The binder covered a mostly helical surface of the CRISPR-associated endoribonuclease Cas2 from Bacillota. One helical stretch offered arginine and lysine side chains, another mixed charged and hydrophobic residues, and the target's C-terminal tail lay alongside. The binder was a nanobody of 118 residues, and both chains were numbered sequentially, without an antibody numbering scheme.

Target sequence: MSGKMKYYLVCYDIREPKRWKKCFRLMKGYGERIQYSVFQCYLSERAMAQLRWELAKILSKEDSLLIAPIYAPDQNKIIQWNMSAEWSPDRERFKTL

Starting nanobody: QVQLQESGGGLVQAGGSLRLSCAASGSDVEDYYTGWYRQAPGKEREFVAAIGIIGDTNYADSVKGRFTISRDNAKNTVYLQMNSLKPEDTAVYYCAVRRNPFAEYIYWGQGTQVTVSS

All structures and effects on binding here were computed, not measured, and may be mistaken. Each candidate was made from the best design so far, called the reference, and compared with it. Swaps always refer to nanobody residues.

The first candidate combined I54A in CDR2 with Y105D in CDR3 and was predicted to bind more weakly. I54 had rested against target E54, K57 and I58, and Y105 against target T96. Both swaps removed bulk that may have supported the interface, but the model could not place the candidate reliably, and their effects could not be separated.

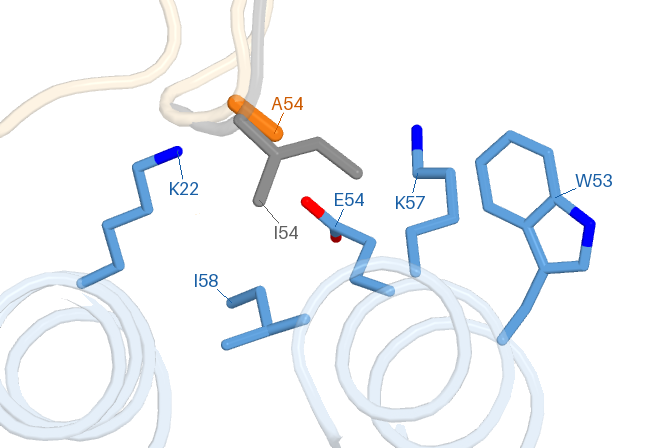
I54A beside target E54, K57 and I58, with the old side chain in gray, the new one in orange and target residues in blue. Each close-up shows one of several predicted models, with close polar atoms joined by dashes; the description keeps to bonds found in a majority of the models.

R99Y, in CDR3, was predicted to destabilize the complex. The arginine had hydrogen-bonded to the backbone of target K28 and lain against target G29 and L97. No dependable pose emerged for the tyrosine, which plausibly lacked the reach and flexibility to make the same bond.

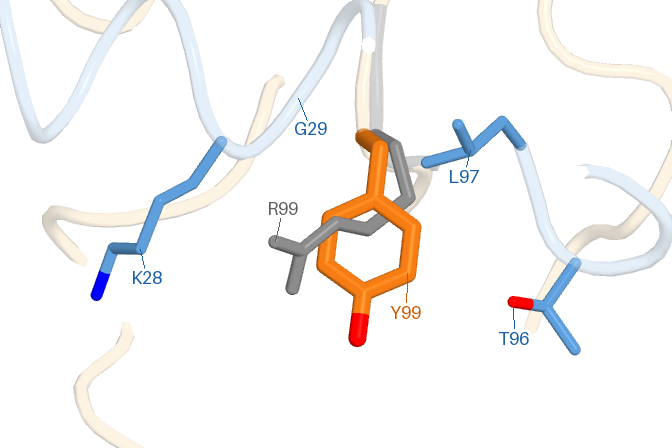
R99Y with target K28, G29, T96 and L97.

With I54R, the nanobody was far less likely to bind, by the model, and its position became uncertain. Although target E54 might seem to invite a positive charge, the isoleucine had also touched target K57 and I58. Arginine probably fitted this partly hydrophobic spot poorly and brought its charge close to the lysine.

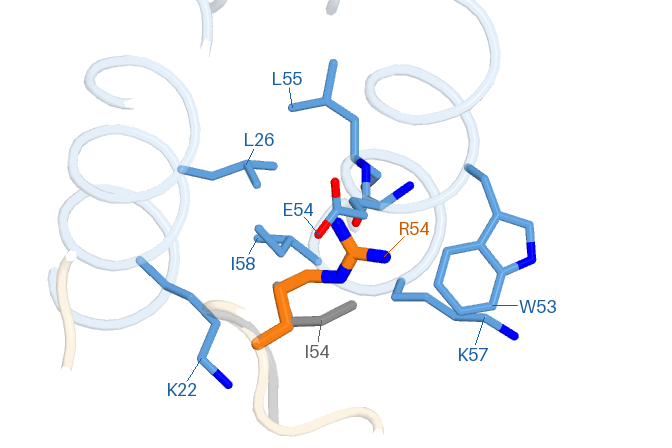
I54R laid onto the reference pose, near target E54, K57 and I58.

Pairing D56N in CDR2 with R99K gave a candidate predicted to bind more weakly, with no trustworthy pose. D56 had leaned on target W53 near the like charge of target E54, a repulsion that asparagine should relieve. Lysine kept the charge of R99 but not its flat, hydrogen-bonding guanidinium group. That made R99K the likelier cause, though the pair could not establish it.

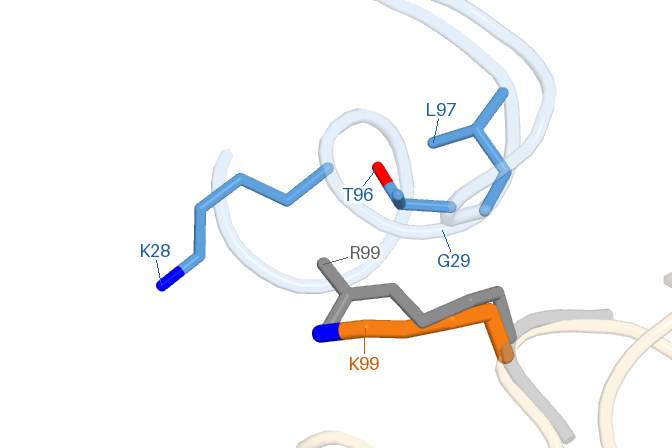
R99K with target K28, G29, T96 and L97.

D28Y in CDR1, together with R99Q, was predicted to destabilize the complex greatly. D28 had only grazed target R25, whereas R99 had bonded to the target backbone. The swaps removed an acid near a basic residue and shortened and neutralized the side chain at 99. Either could have mattered, and the model settled on no clear arrangement. The starting design remained the reference.

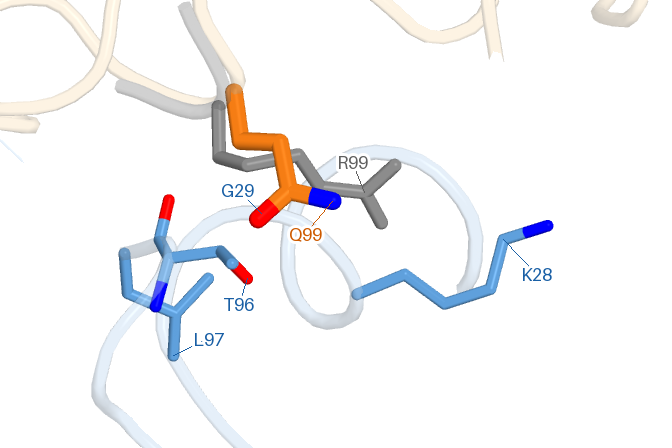
R99Q with target K28, G29, T96 and L97.

The candidate carrying D56N and the CDR3 swap F102Y was predicted to bind more tightly. N56 only brushed target W53 and E54, but no longer set one negative charge beside another. Y102 kept the phenylalanine's contacts with target R46, A47 and Q50 while adding a hydroxyl in polar surroundings. Either change could have helped, and both were carried into the new reference.

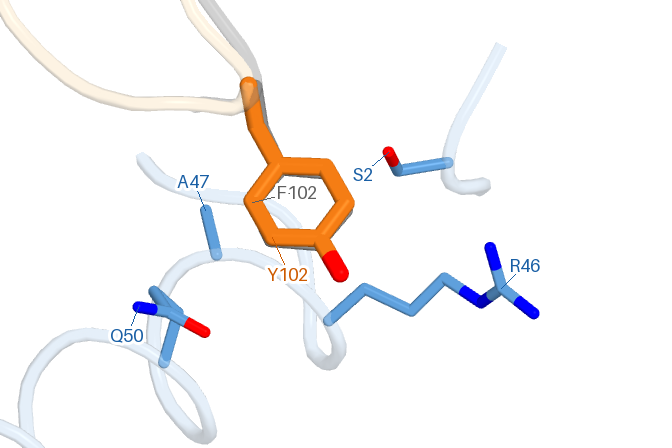
F102Y with target R46, A47 and Q50.

R99Q and P101I, both in CDR3, made binding far less likely, by the model. P101 had sat against target Q50, and proline's ring may also have held the loop in shape. With the arginine replaced as well and no reliable structure to inspect, the proline's own contribution stayed unknown.

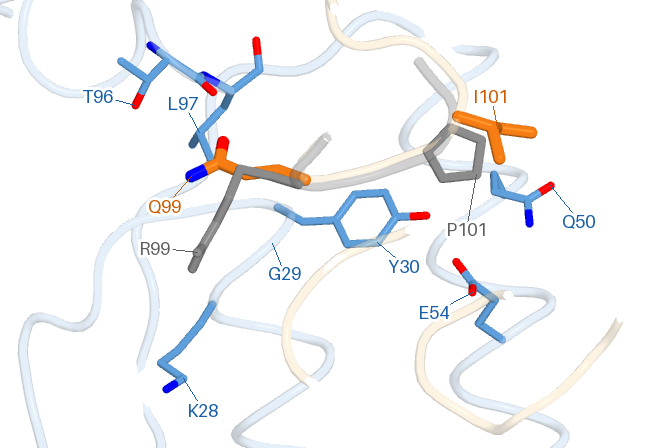
R99Q and P101I laid onto the reference pose, near target K28, G29, Q50 and L97.

A candidate with D28T and the CDR3 swap A103G was predicted to bind much more weakly and could not be positioned with confidence. In this reference, D28 formed a salt bridge with target R25, and A103 touched target L97. Threonine gave up the charge, while glycine gave up a methyl group and may have loosened the loop.

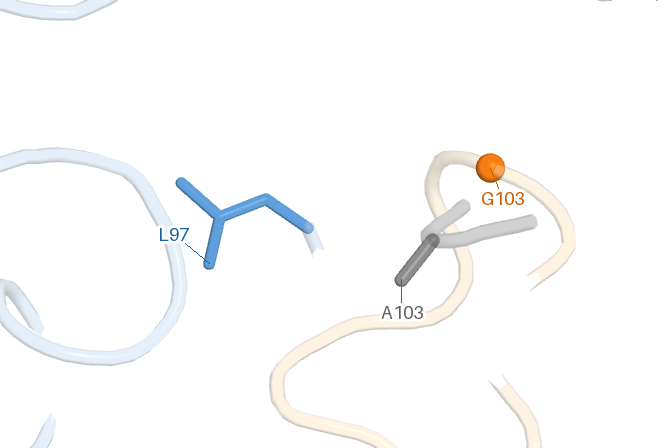
A103G laid onto the reference pose, beside target L97.

I53V in CDR2, combined with Y105N, was predicted to stabilize the complex. The smaller valine still nestled against target R25 and L26. At 105, the ring's contact with target T96 gave way to a hydrogen bond from asparagine to the backbone of target K95. Elsewhere, nanobody V2 and Y32 met target L97 as A103 left it, and N56 hydrogen-bonded to target E54. The gain may have come from a better fit along the tail, but neither swap was tested alone. Both entered the reference.

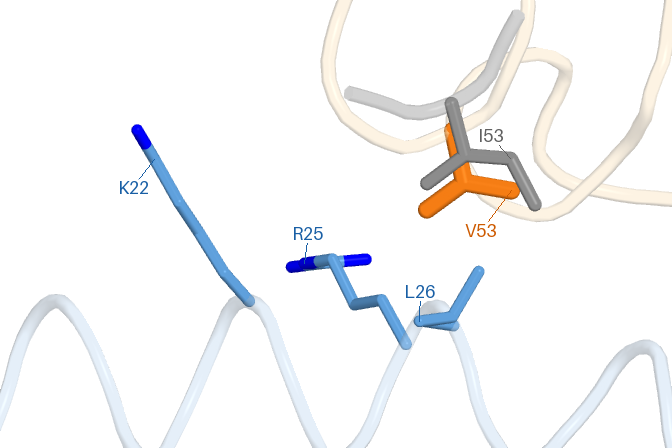
I53V with target K22, R25 and L26.

N100W, in CDR3, was predicted to weaken binding sharply. The asparagine had hydrogen-bonded to the backbone of target G29 and rested on target Y30. The model found no convincing placement with tryptophan, whose large ring was probably too bulky for a position so close to the target's main chain.

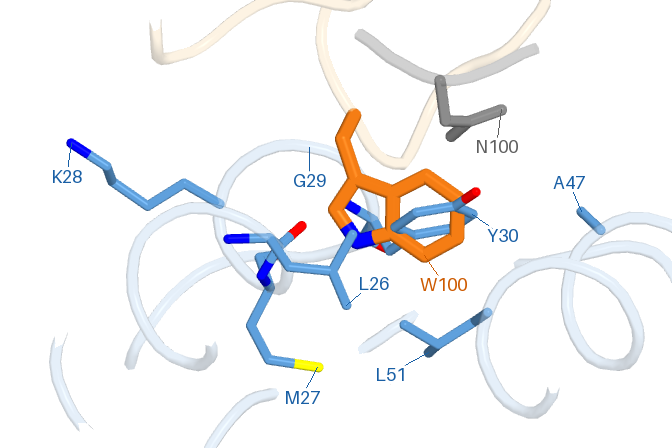
N100W laid onto the reference pose, near target G29 and Y30.

The candidate with D31W in CDR1 and R99V was less likely to bind, by the model. Tryptophan lay across target F24, R25 and K28 but gave up the aspartate's salt bridges to the latter two. By now R99 hydrogen-bonded to the backbone of target K28, G31, R93 and F94 and formed a salt bridge with target E32. Valine retained only the contacts with target G29 and L97, and nanobody V2 also left L97. The added hydrophobic surface apparently did not repay the lost polar interactions.

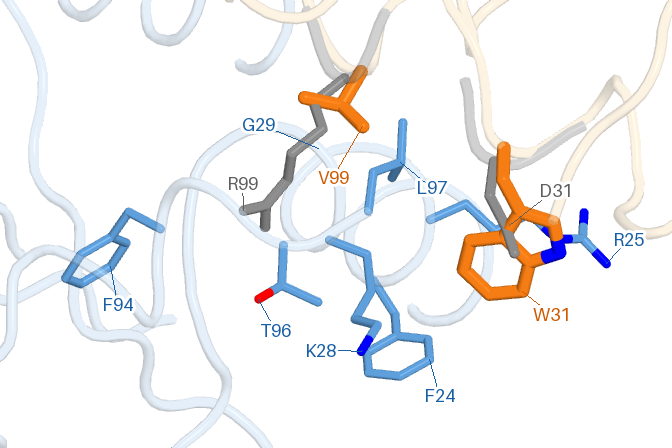
R99V and D31W with target F24, R25, K28, G29, F94 and L97.

D31E alone was predicted to tighten binding. Aspartate had formed salt bridges with target R25 and K28; glutamate kept the bridge to K28 and laid its longer chain against both residues. This closer fit may explain the gain, which came even though nanobody V2 and Y107 lost touch with target L97 and N56 lost its bond to target E54. The candidate became the reference.

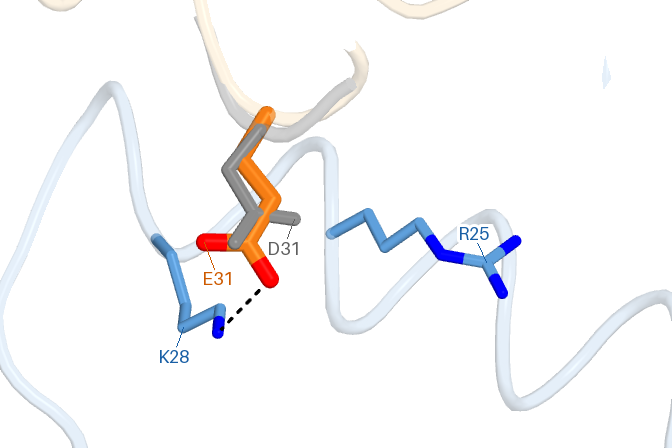
D31E with target R25 and K28.

Together, E31P and R99K were predicted to destabilize the complex severely. Proline made only a glancing contact with target R25 and none with K28. Lysine preserved the salt bridge to target E32 and a bond to the backbone of target T96, but lost those to target K28, G31, R93 and F94. The nanobody shifted, and its E30 parted from target R25. Charge alone thus did not reproduce the arginine's contacts, although proline may have contributed to both the shift and the outcome.

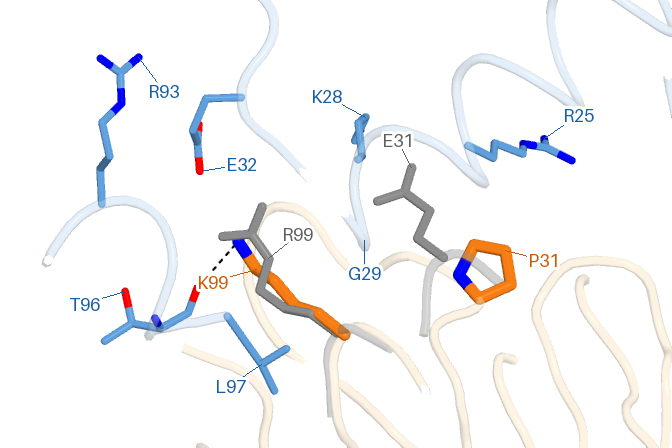
R99K and E31P with target R25, K28, E32, R93 and T96.

Y32L in CDR1 with N100S left the nanobody much less likely to bind, by the model, and without a well-defined pose. Y32 had pressed against target L97, and N100 had bonded to the backbone of target G29. Serine may have been too short to replace that bond, or leucine a poor substitute for the ring.

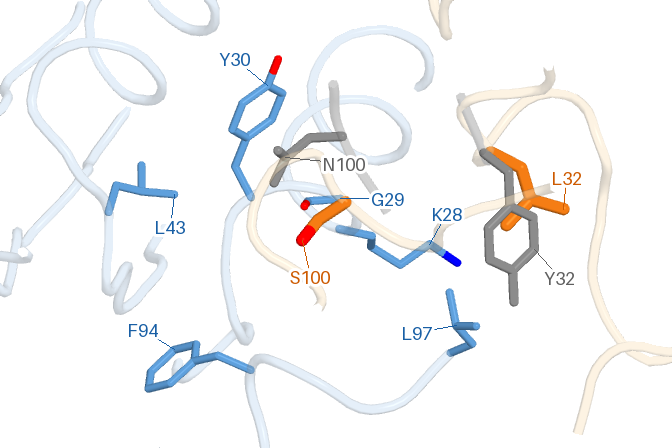
N100S and Y32L laid onto the reference pose, near target G29, Y30 and L97.

E31D and Y102F restored two starting residues, and the candidate was predicted to bind more weakly. Aspartate regained the salt bridge to target R25 and kept the one to K28, but no longer lay along R25. Phenylalanine held the ring's contacts with target R46, A47 and Q50, yet could not make the hydrogen bond that Y102 now formed with R46. Both losses may have counted.

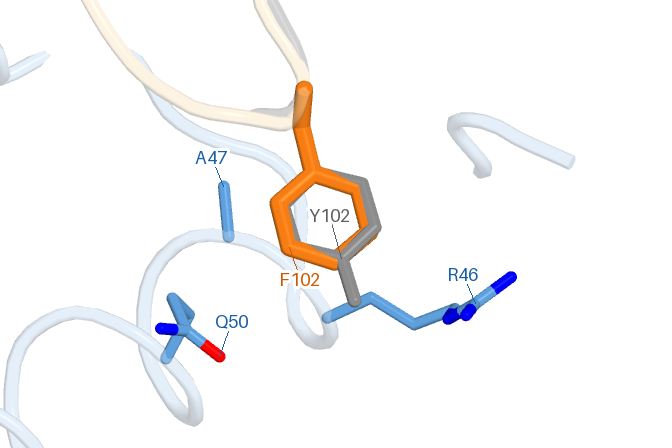
Y102F with target R46, A47 and Q50.

The single swap E31Y was predicted to destabilize the complex. Tyrosine still lay against target R25 and K28, and nanobody V2 and Y107 returned to target L97, but the salt bridge to K28 disappeared. This basic patch seemed to reward a side chain that offered negative charge as well as surface contact.

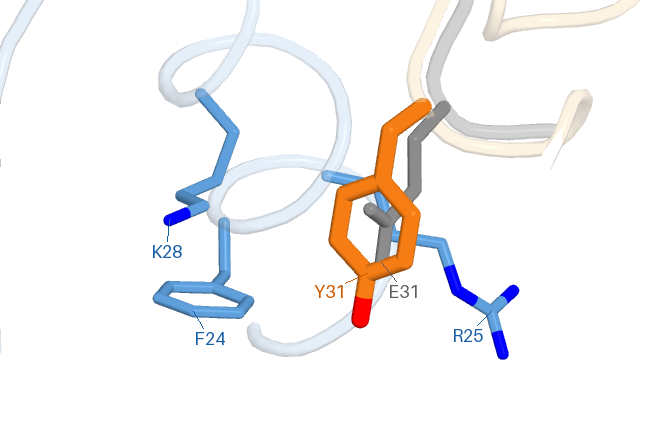
E31Y with target F24, R25 and K28.

For I54A with Y102F, the model predicted much weaker binding. Alanine still touched target E54 and I58 but fell short of K57, and phenylalanine lost the hydrogen bond to target R46. The pose moved, nanobody Y32 left target L97, and R99 lost its bonds to the backbone of target K28 and G31. The pair did not reveal how much was due to the alanine.

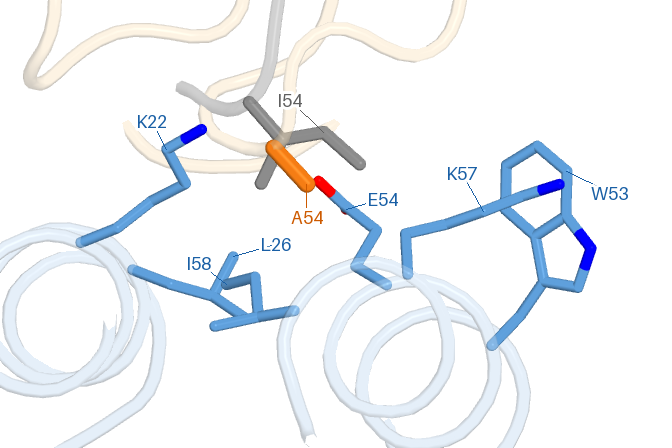
I54A with target E54, K57 and I58.

Y102F by itself was predicted to destabilize the complex strongly. The ring stayed against target R46, A47 and Q50, but the hydrogen bond to R46 was gone. Although N105 gained a contact with target T96, nanobody Y32 lost target L97, and R99 lost its links to target G31 and E32. The hydroxyl may therefore have helped to seat the whole of CDR3. The contacts did not establish why the predicted loss was milder when E31D accompanied this swap.

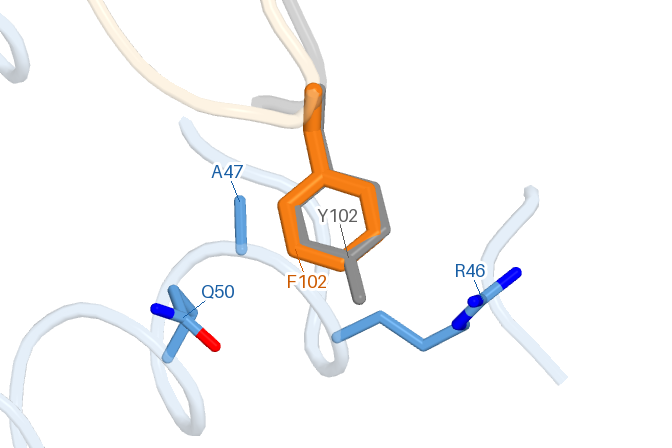
Y102F with target R46, A47 and Q50.

The best design overall carried D31E, I53V, D56N, F102Y and Y105N. It was predicted to bind far more tightly than the starting nanobody, and its interface was modelled with moderate confidence.

Final nanobody: QVQLQESGGGLVQAGGSLRLSCAASGSDVEEYYTGWYRQAPGKEREFVAAIGVIGNTNYADSVKGRFTISRDNAKNTVYLQMNSLKPEDTAVYYCAVRRNPYAENIYWGQGTQVTVSS

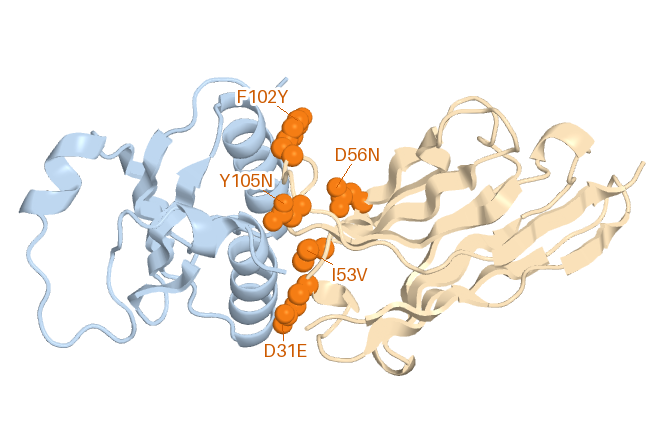
The final complex, with the target in pale blue, the nanobody in pale orange and side chains that differ from the start as orange spheres.

For this target, the predictions favored an interface built around CDR3. Arginine at nanobody position 99 linked the target backbone near K28 to the tail and paired with target E32, and every candidate that replaced it fared worse. Asparagine at 100 suited the backbone of target G29, and tyrosine at 102 supplied both a ring and a hydroxyl for target R46. Opposite target R25 and K28, the predictions favored acidic CDR1 residues, with glutamate preferred at 31. In CDR2, they favored aliphatic side chains: valine at 53 against target R25 and L26, and isoleucine at 54 against target K57 and I58.

Neutral asparagines at 56 and 105 also belonged to the preferred design, though each arrived with another swap and its own benefit was uncertain. The changes to avoid, by these predictions, were arginine at 54, tryptophan at 100, an aromatic ring in place of the acid at 31, loss of the hydroxyl at 102 and any tested replacement for R99.